The target is a C-type lectin domain-containing protein from the fish *Sinocyclocheilus*.

Target sequence: VEFLSLSLCRKVELMVTDNCMSLMCVAFSQLRVSNKYVFVPEKVNWRDAQTYCRQHYTDIATVNNQQDNDNVLKTLANENGWIGLYRTSGTTPLIWSDGSKFTYADWEPGQPSNNNNIQWCVNIYEKHWNDQECYFKFPFVCHLELKVQFTQK

Starting nanobody, the first template: QVQLQESGGGLVQAGGSLRLSCAASGSTSSIDYMGWYRQAPGKEREQVAGIFSDGDTDYADSVKGRFTISRDNDTVYLQMNSLKPEDTAVYYCAAVFFRRGYSGDNIYYWGQGTQVTVSS

Every statement about binding or structure here is computed; nothing has been measured.

### Trial 1: G101E

The edit falls in CDR3 of the binder. If I had to sum up G101E in a word, it would be neutral: predicted binding is about the same. The template's G101 only grazes the target's Y125 and E126, and E101 makes no lasting contact at all. With so little at stake here, a small effect is unsurprising. The template stays as it was.

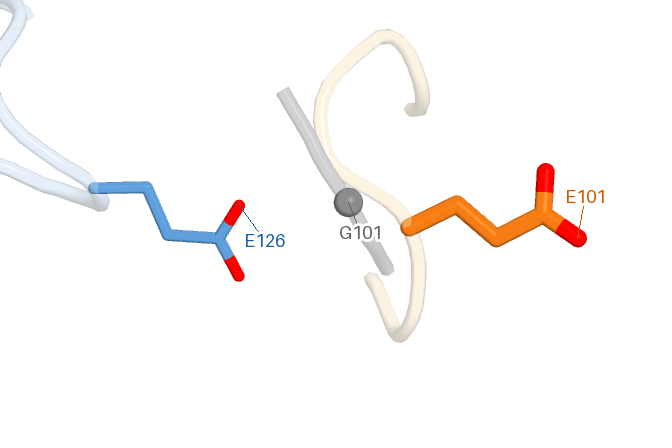
Close-up of G101E, with the binder's old side chain in gray, the new one in orange and the target's E126 in blue. Here and below, any dashes link polar atoms that lie close in one sampled model; the text follows the consensus of the predictions, so the two can differ.

### Trial 2: R99F

This edit is also in CDR3. Under R99F, interaction with the target is predicted to be strongly favoured. In the template, R99 forms a salt bridge with the target's E108, lies against Y125 and hydrogen-bonds to Y125 through its backbone. F99 gives these polar links up and nestles among N80, N123, Y125 and F138. Nearby, the binder's F98 now reaches F138, and the S103 side chain hydrogen-bonds to the backbone of P109, while D58 loses its contact with Y135. A likely reason for the gain is that an aromatic ring suits a patch containing Y125 and F138 better than a charged chain does. The mutant becomes the template.

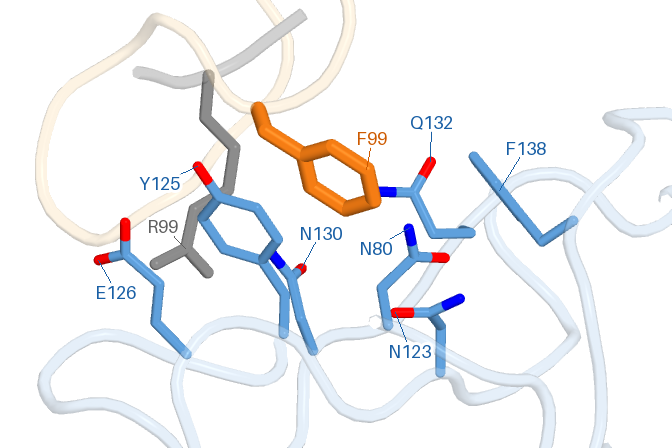
Close-up of R99F, with the target's N80, N123, Y125, E126, N130, Q132 and F138.

### Trial 3: Y33F and D58Y

One edit is in CDR1, the other in CDR2. The predicted binding call for Y33F with D58Y is a gain, a plain one. Y33 touches the target's F136; F33, which lacks the hydroxyl, touches both Y135 and F136. D58 hydrogen-bonds to N45, whereas Y58 gives up that bond and sits against Y135. Elsewhere, the binder's D105 loses a hydrogen bond to S113. The new contacts suggest that extra aromatic surface near Y135 helps, but the edits arrive together and their shares cannot be separated. Both are carried forward in the new template.

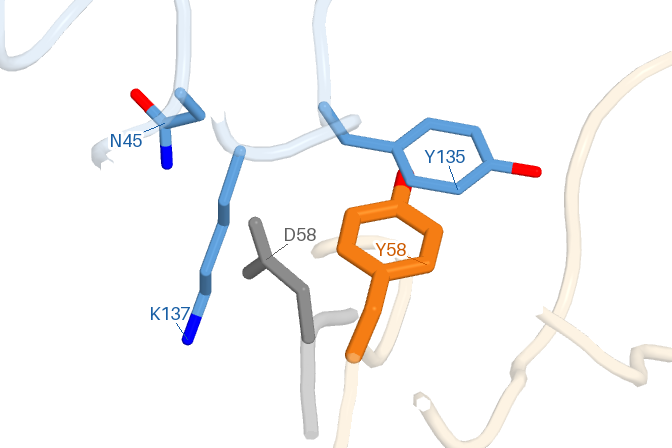
Close-up of D58Y, with the target's N45, Y135 and K137.

### Trial 4: N106S

This mutant, built from the template, changes one CDR3 residue. Toward the target it is predicted to be much the weaker binder. In the template, N106 hydrogen-bonds to the target's Q132. For S106 the prediction settles on no reliable placement, so there are no new contacts to read. Serine is shorter than asparagine, and losing reach toward Q132 may contribute. The template is kept.

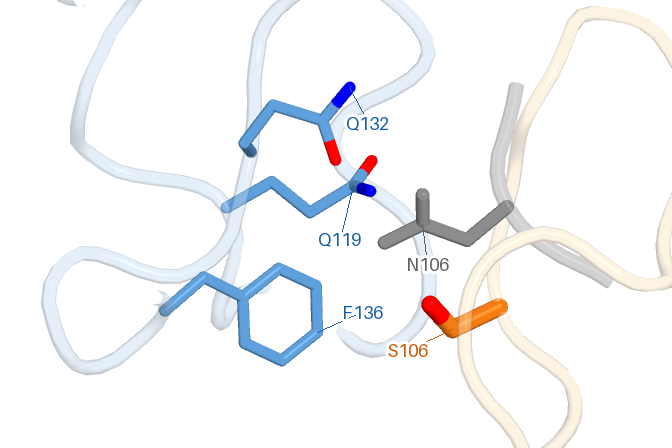
Close-up of N106S, with the target's Q119, Q132 and F136.

### Trial 5: S103R and N106Q

Both edits are in CDR3. Applied to the template, the pair is predicted to disfavor binding. S103 touches the target's E108 and hydrogen-bonds to the backbone of P109. R103 lies against both residues and adds a salt bridge with E108. Q106 keeps the hydrogen bond to Q132 and rests against it as well. On paper these contacts look at least as good as the old ones, so they do not explain the loss, nor show which edit is responsible. The template does not change.

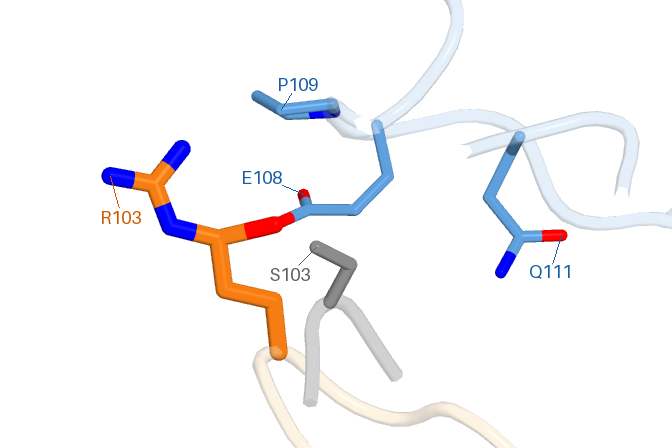
Close-up of S103R, with the target's E108, P109 and Q111.

### Trial 6: Y102L

This is a single CDR3 edit. In a word, Y102L is neutral, with predicted binding about the same. Y102 has no lasting contact with the target in this template, and L102 manages only a passing touch on Q111. Exchanging one side chain for another where neither engages the target would be expected to matter little. The template remains in place.

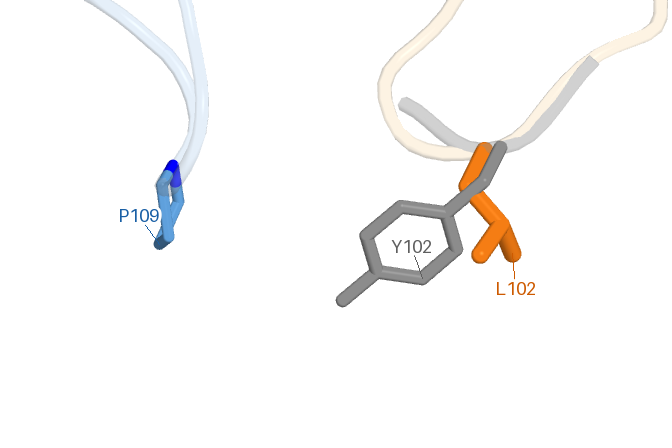
Close-up of Y102L, with the target's P109.

### Trial 7: S103M and G104N

These edits are neighbors in CDR3. Under the double mutant, interaction with the target is predicted to be essentially unaffected. M103 loses the serine's hydrogen bond to the backbone of P109 but lies against E108 and H128. G104 merely brushes Y125 and N130, while the N104 side chain contacts Y125 and hydrogen-bonds to its backbone. The losses and gains may roughly cancel, though the pair cannot show what either edit does alone. The template is unchanged.

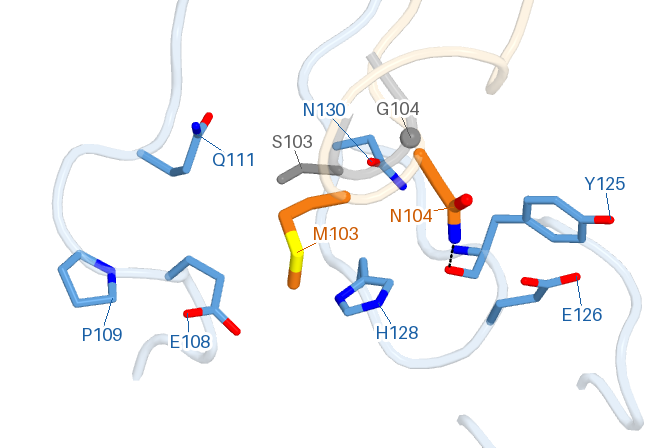
Close-up of S103M and G104N, with the target's E108, P109, Q111, Y125, E126, H128 and N130.

### Trial 8: G104N and Y108L

Both edits lie in CDR3. The predicted binding call for the pair is a loss, and a large one. Y108 sits against the target's E133 and hydrogen-bonds to it; leucine has neither the ring nor the hydroxyl. Neither new side chain is placed reliably. Since G104N did no clear harm alongside S103M, Y108L is the likelier culprit, but this mutant does not isolate it. The template stands.

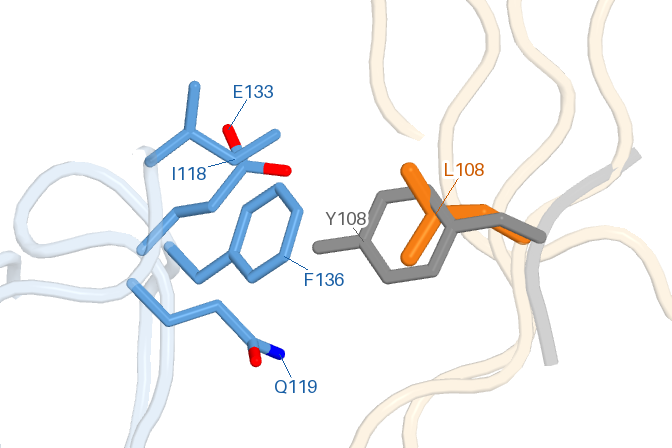
Close-up of Y108L laid onto the earlier design's pose, with the target's I118, Q119, E133 and F136.

### Trial 9: F99Y and D105V

This CDR3 mutant is built from the template. Toward the target, it is predicted to be the weaker binder. Y99 still lies against N80, Y125 and F138, and trades its contact with N123 for a hydrogen bond to the same residue. D105 hydrogen-bonds to Q111 but sits near the like-charged D131; V105 just skims Q111 and N130. The binder's D56 also gains contact with K137. Losing the bond to Q111 may outweigh relief from the nearby negative charge, but a cost from the tyrosine cannot be excluded. The template is retained.

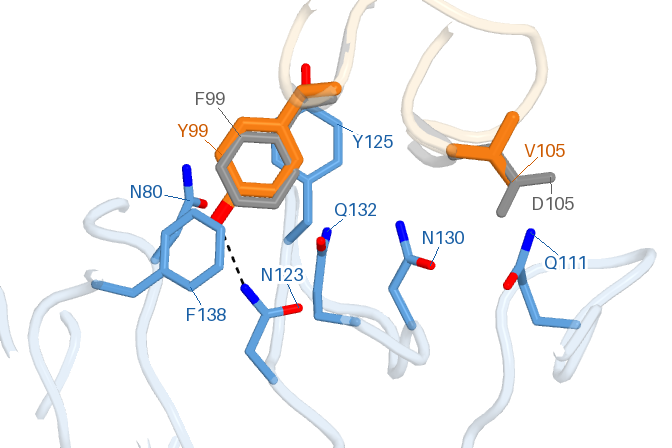
Close-up of F99Y and D105V, with the target's N80, Q111, N123, Y125, N130, Q132 and F138.

### Trial 10: F97R, Y102L and N106P

All three edits are in CDR3. Applied to the template, they are together predicted to favor binding, by a plain margin. Position 97 has no lasting target contact before or after. L102 now rests against E126. P106 loses the asparagine's hydrogen bond to Q132 but stays in contact with that residue. Around them, the backbone of G101 hydrogen-bonds to Y125, and that of G104 to E108 and Q132; F99 loses touch with N123, and S103 no longer lies against E108. Proline is a rigid residue and may help hold the loop in a favorable shape, but no single edit can be credited. All three enter the new template.

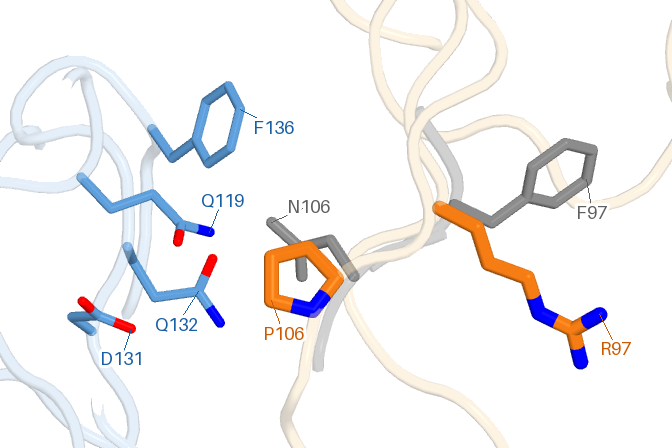
Close-up of F97R and N106P, with the target's Q119, D131, Q132 and F136.

### Trial 11: Y108R

This is a single CDR3 edit. In a word, Y108R is worse, and by a large predicted margin. Y108 rests against the target's I118 and E133 and hydrogen-bonds to E133. Arginine could in principle pair with that acid, yet R108 has no reliable placement. Opposite charge alone apparently does not replace the aromatic ring. The template is kept.

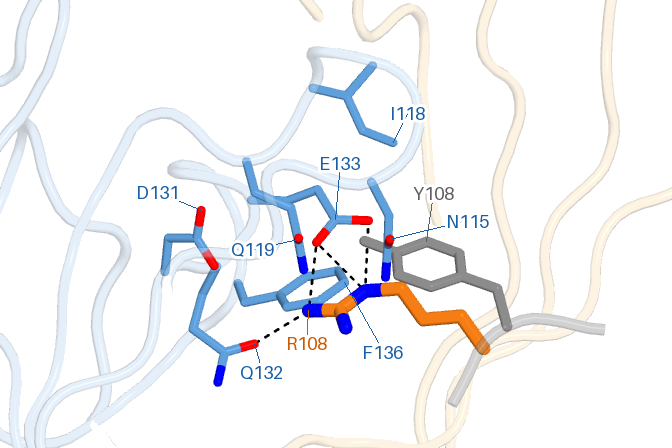
Close-up of Y108R, with the target's N115, I118, Q119, D131, Q132, E133 and F136.

### Trial 12: G101T and S103N

Both edits are in CDR3. Under this mutant, interaction with the target is predicted to be strongly disfavoured. T101 loses the glycine's backbone hydrogen bond to Y125, and N103 loses the serine's hydrogen bond to E108, leaving only fleeting touches. The disturbance spreads: L102 leaves E126, the G104 backbone drops its bond to E108, and D105 leaves Q111 and sits near the like-charged D131. The bulkier side chains may unsettle the loop, but the two effects are not separated. The template carries on.

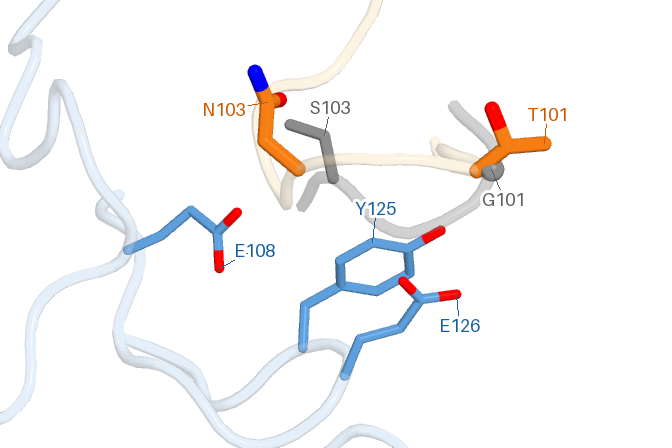
Close-up of G101T and S103N, with the target's E108, Y125 and E126.

### Trial 13: D56Q and G104H

One edit is in CDR2, the other in CDR3. The predicted binding call is a loss, again large. D56 forms a salt bridge with the target's K137, which uncharged glutamine cannot do. The backbone of G104 hydrogen-bonds to E108 and Q132, and histidine adds bulk there. Neither replacement is placed reliably, so the division of blame stays open. The template does not change.

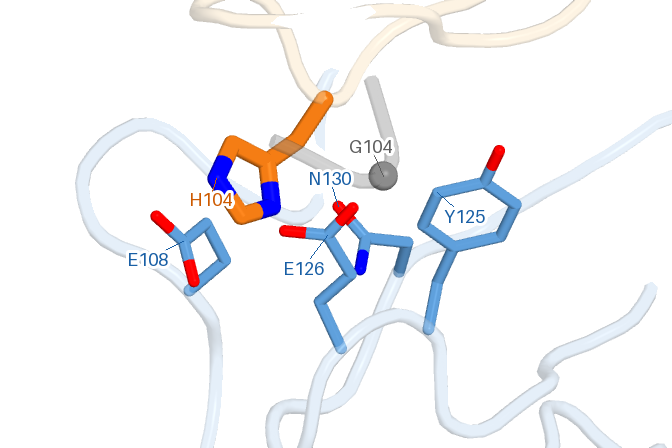
Close-up of G104H, with the target's E108, Y125, E126 and N130.

### Trial 14: Y108E

This mutant, built from the template, returns to position 108 in CDR3. Toward the target it is predicted to be far the weaker binder. Glutamate removes the ring that rests against I118 and E133, and brings a negative charge toward E133, which is itself negative. Either change could hurt, and E108 has no dependable placement. The template stays.

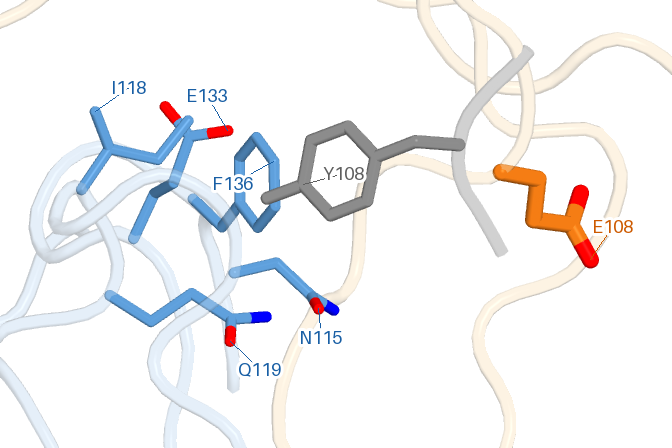
Close-up of Y108E laid onto the earlier design's pose, with the target's N115, I118, Q119, E133 and F136.

### Trial 15: F33L, V96A and F98Y

The first edit is in CDR1, the others in CDR3. Applied to the template, the trio is predicted to disfavor binding strongly. All three original residues touch the target's F136, and F98 also touches F138. Leucine removes a ring, alanine shrinks the side chain, and tyrosine adds a polar hydroxyl. Weakened nonpolar contact around F136 is a plausible cause, but none of the new residues is placed reliably and no edit is isolated. The template is unchanged.

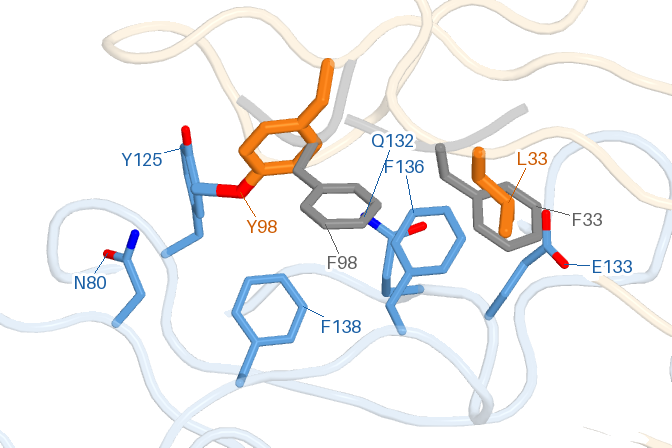
Close-up of F33L and F98Y, with the target's N80, Y125, Q132, E133, F136 and F138.

### Trial 16: D56G, F99L and G104I

The edits span CDR2 and CDR3. In a word, the triple mutant is worse, with a large predicted loss. Glycine cannot form the salt bridge D56 makes with K137. Leucine lacks the ring that F99 sets against N80, Y125 and F138. Isoleucine puts bulk where the G104 backbone bonds to E108 and Q132. Any of these could contribute; the new side chains have no trustworthy positions to help decide. The template remains.

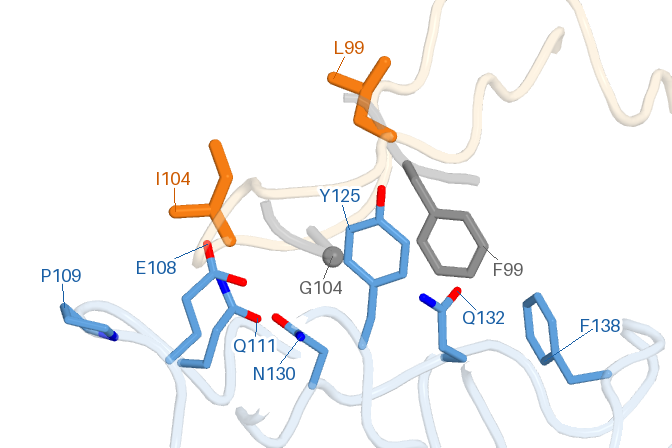
Close-up of F99L and G104I laid onto the earlier design's pose, with the target's E108, P109, Q111, Y125, N130, Q132 and F138.

### Trial 17: Y58N and G101T

One edit is in CDR2, the other in CDR3. Under this mutant, interaction with the target is predicted to be strongly disfavoured. N58 still touches Y135 and its side chain hydrogen-bonds to that residue's backbone, but the aromatic ring is gone. T101 loses the glycine's backbone bond to Y125. F98 leaves F138, F99 leaves N80 and L102 leaves E126, while D105 sits near D131. New contacts from the binder's E44 to S89 and R45 to I118 evidently do not compensate. The scattered CDR3 losses hint at a disturbed loop, without settling which edit matters more. The template is not replaced.

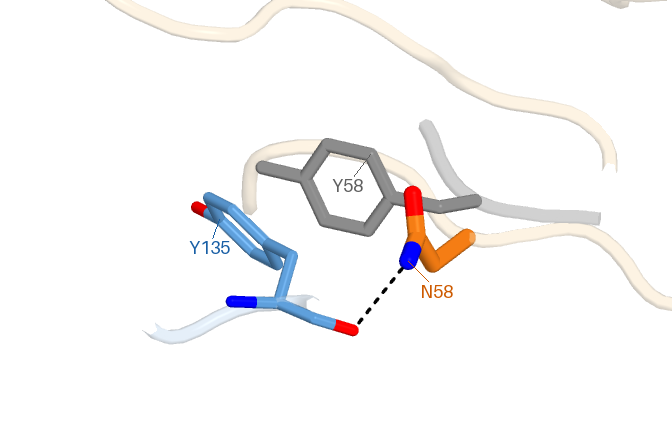
Close-up of Y58N, with the target's Y135.

### The final design

The best design overall is the template from the F97R, Y102L and N106P trial, which also carries R99F, Y33F and D58Y. Its binding is predicted to be far better than the starting nanobody's.

Final sequence: QVQLQESGGGLVQAGGSLRLSCAASGSTSSIDFMGWYRQAPGKEREQVAGIFSDGDTYYADSVKGRFTISRDNDTVYLQMNSLKPEDTAVYYCAAVRFFRGLSGDPIYYWGQGTQVTVSS

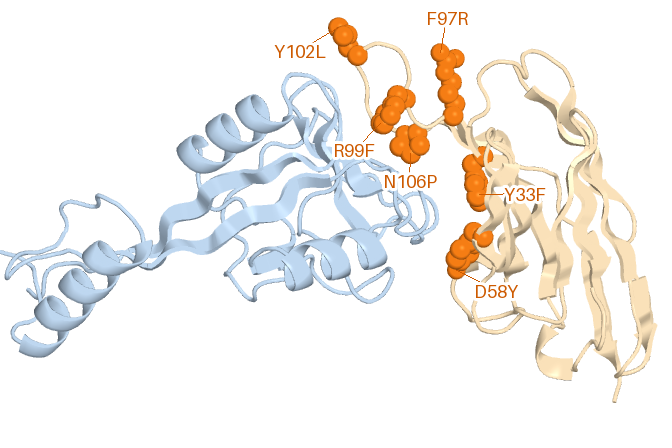
The whole final complex, with the target in pale blue, the binder in pale orange and the side chains that differ from the start as orange spheres.

### What this target wants from a binder

The predictions favor an aromatic and nonpolar core facing the target's Y125, Y135, F136 and F138. Phenylalanine at 99 has the clearest support, since R99F was tested alone. Phenylalanine at 33 and 98, tyrosine at 58 and valine at 96 fit the same picture, though their replacements were tried only in combinations.

Y108 is the firmest requirement: arginine and glutamate each bring a large predicted loss alone, and leucine does so in a pair. The position appears to need a ring that meets I118 and E133, with a hydroxyl able to hydrogen-bond.

At 56, an acid suits K137; both replacements fared badly, but always beside a change at G104. At 106, contact with Q132 seems useful: serine alone is poor, while proline belongs to an improved combination. At 105, aspartate is the safer choice, with valine tested only beside F99Y.

Small residues at 101, 103 and 104 suit the final loop, where backbone hydrogen bonds from G101 and G104 matter more than they did at the start. Some larger side chains were tolerated in earlier templates, so this is a caution tied to context. Positions 97 and 102 look more permissive.

Above all, the predictions advise against trading well-placed aromatic contact for charge, and against assuming that an added salt bridge or hydrogen bond will improve binding.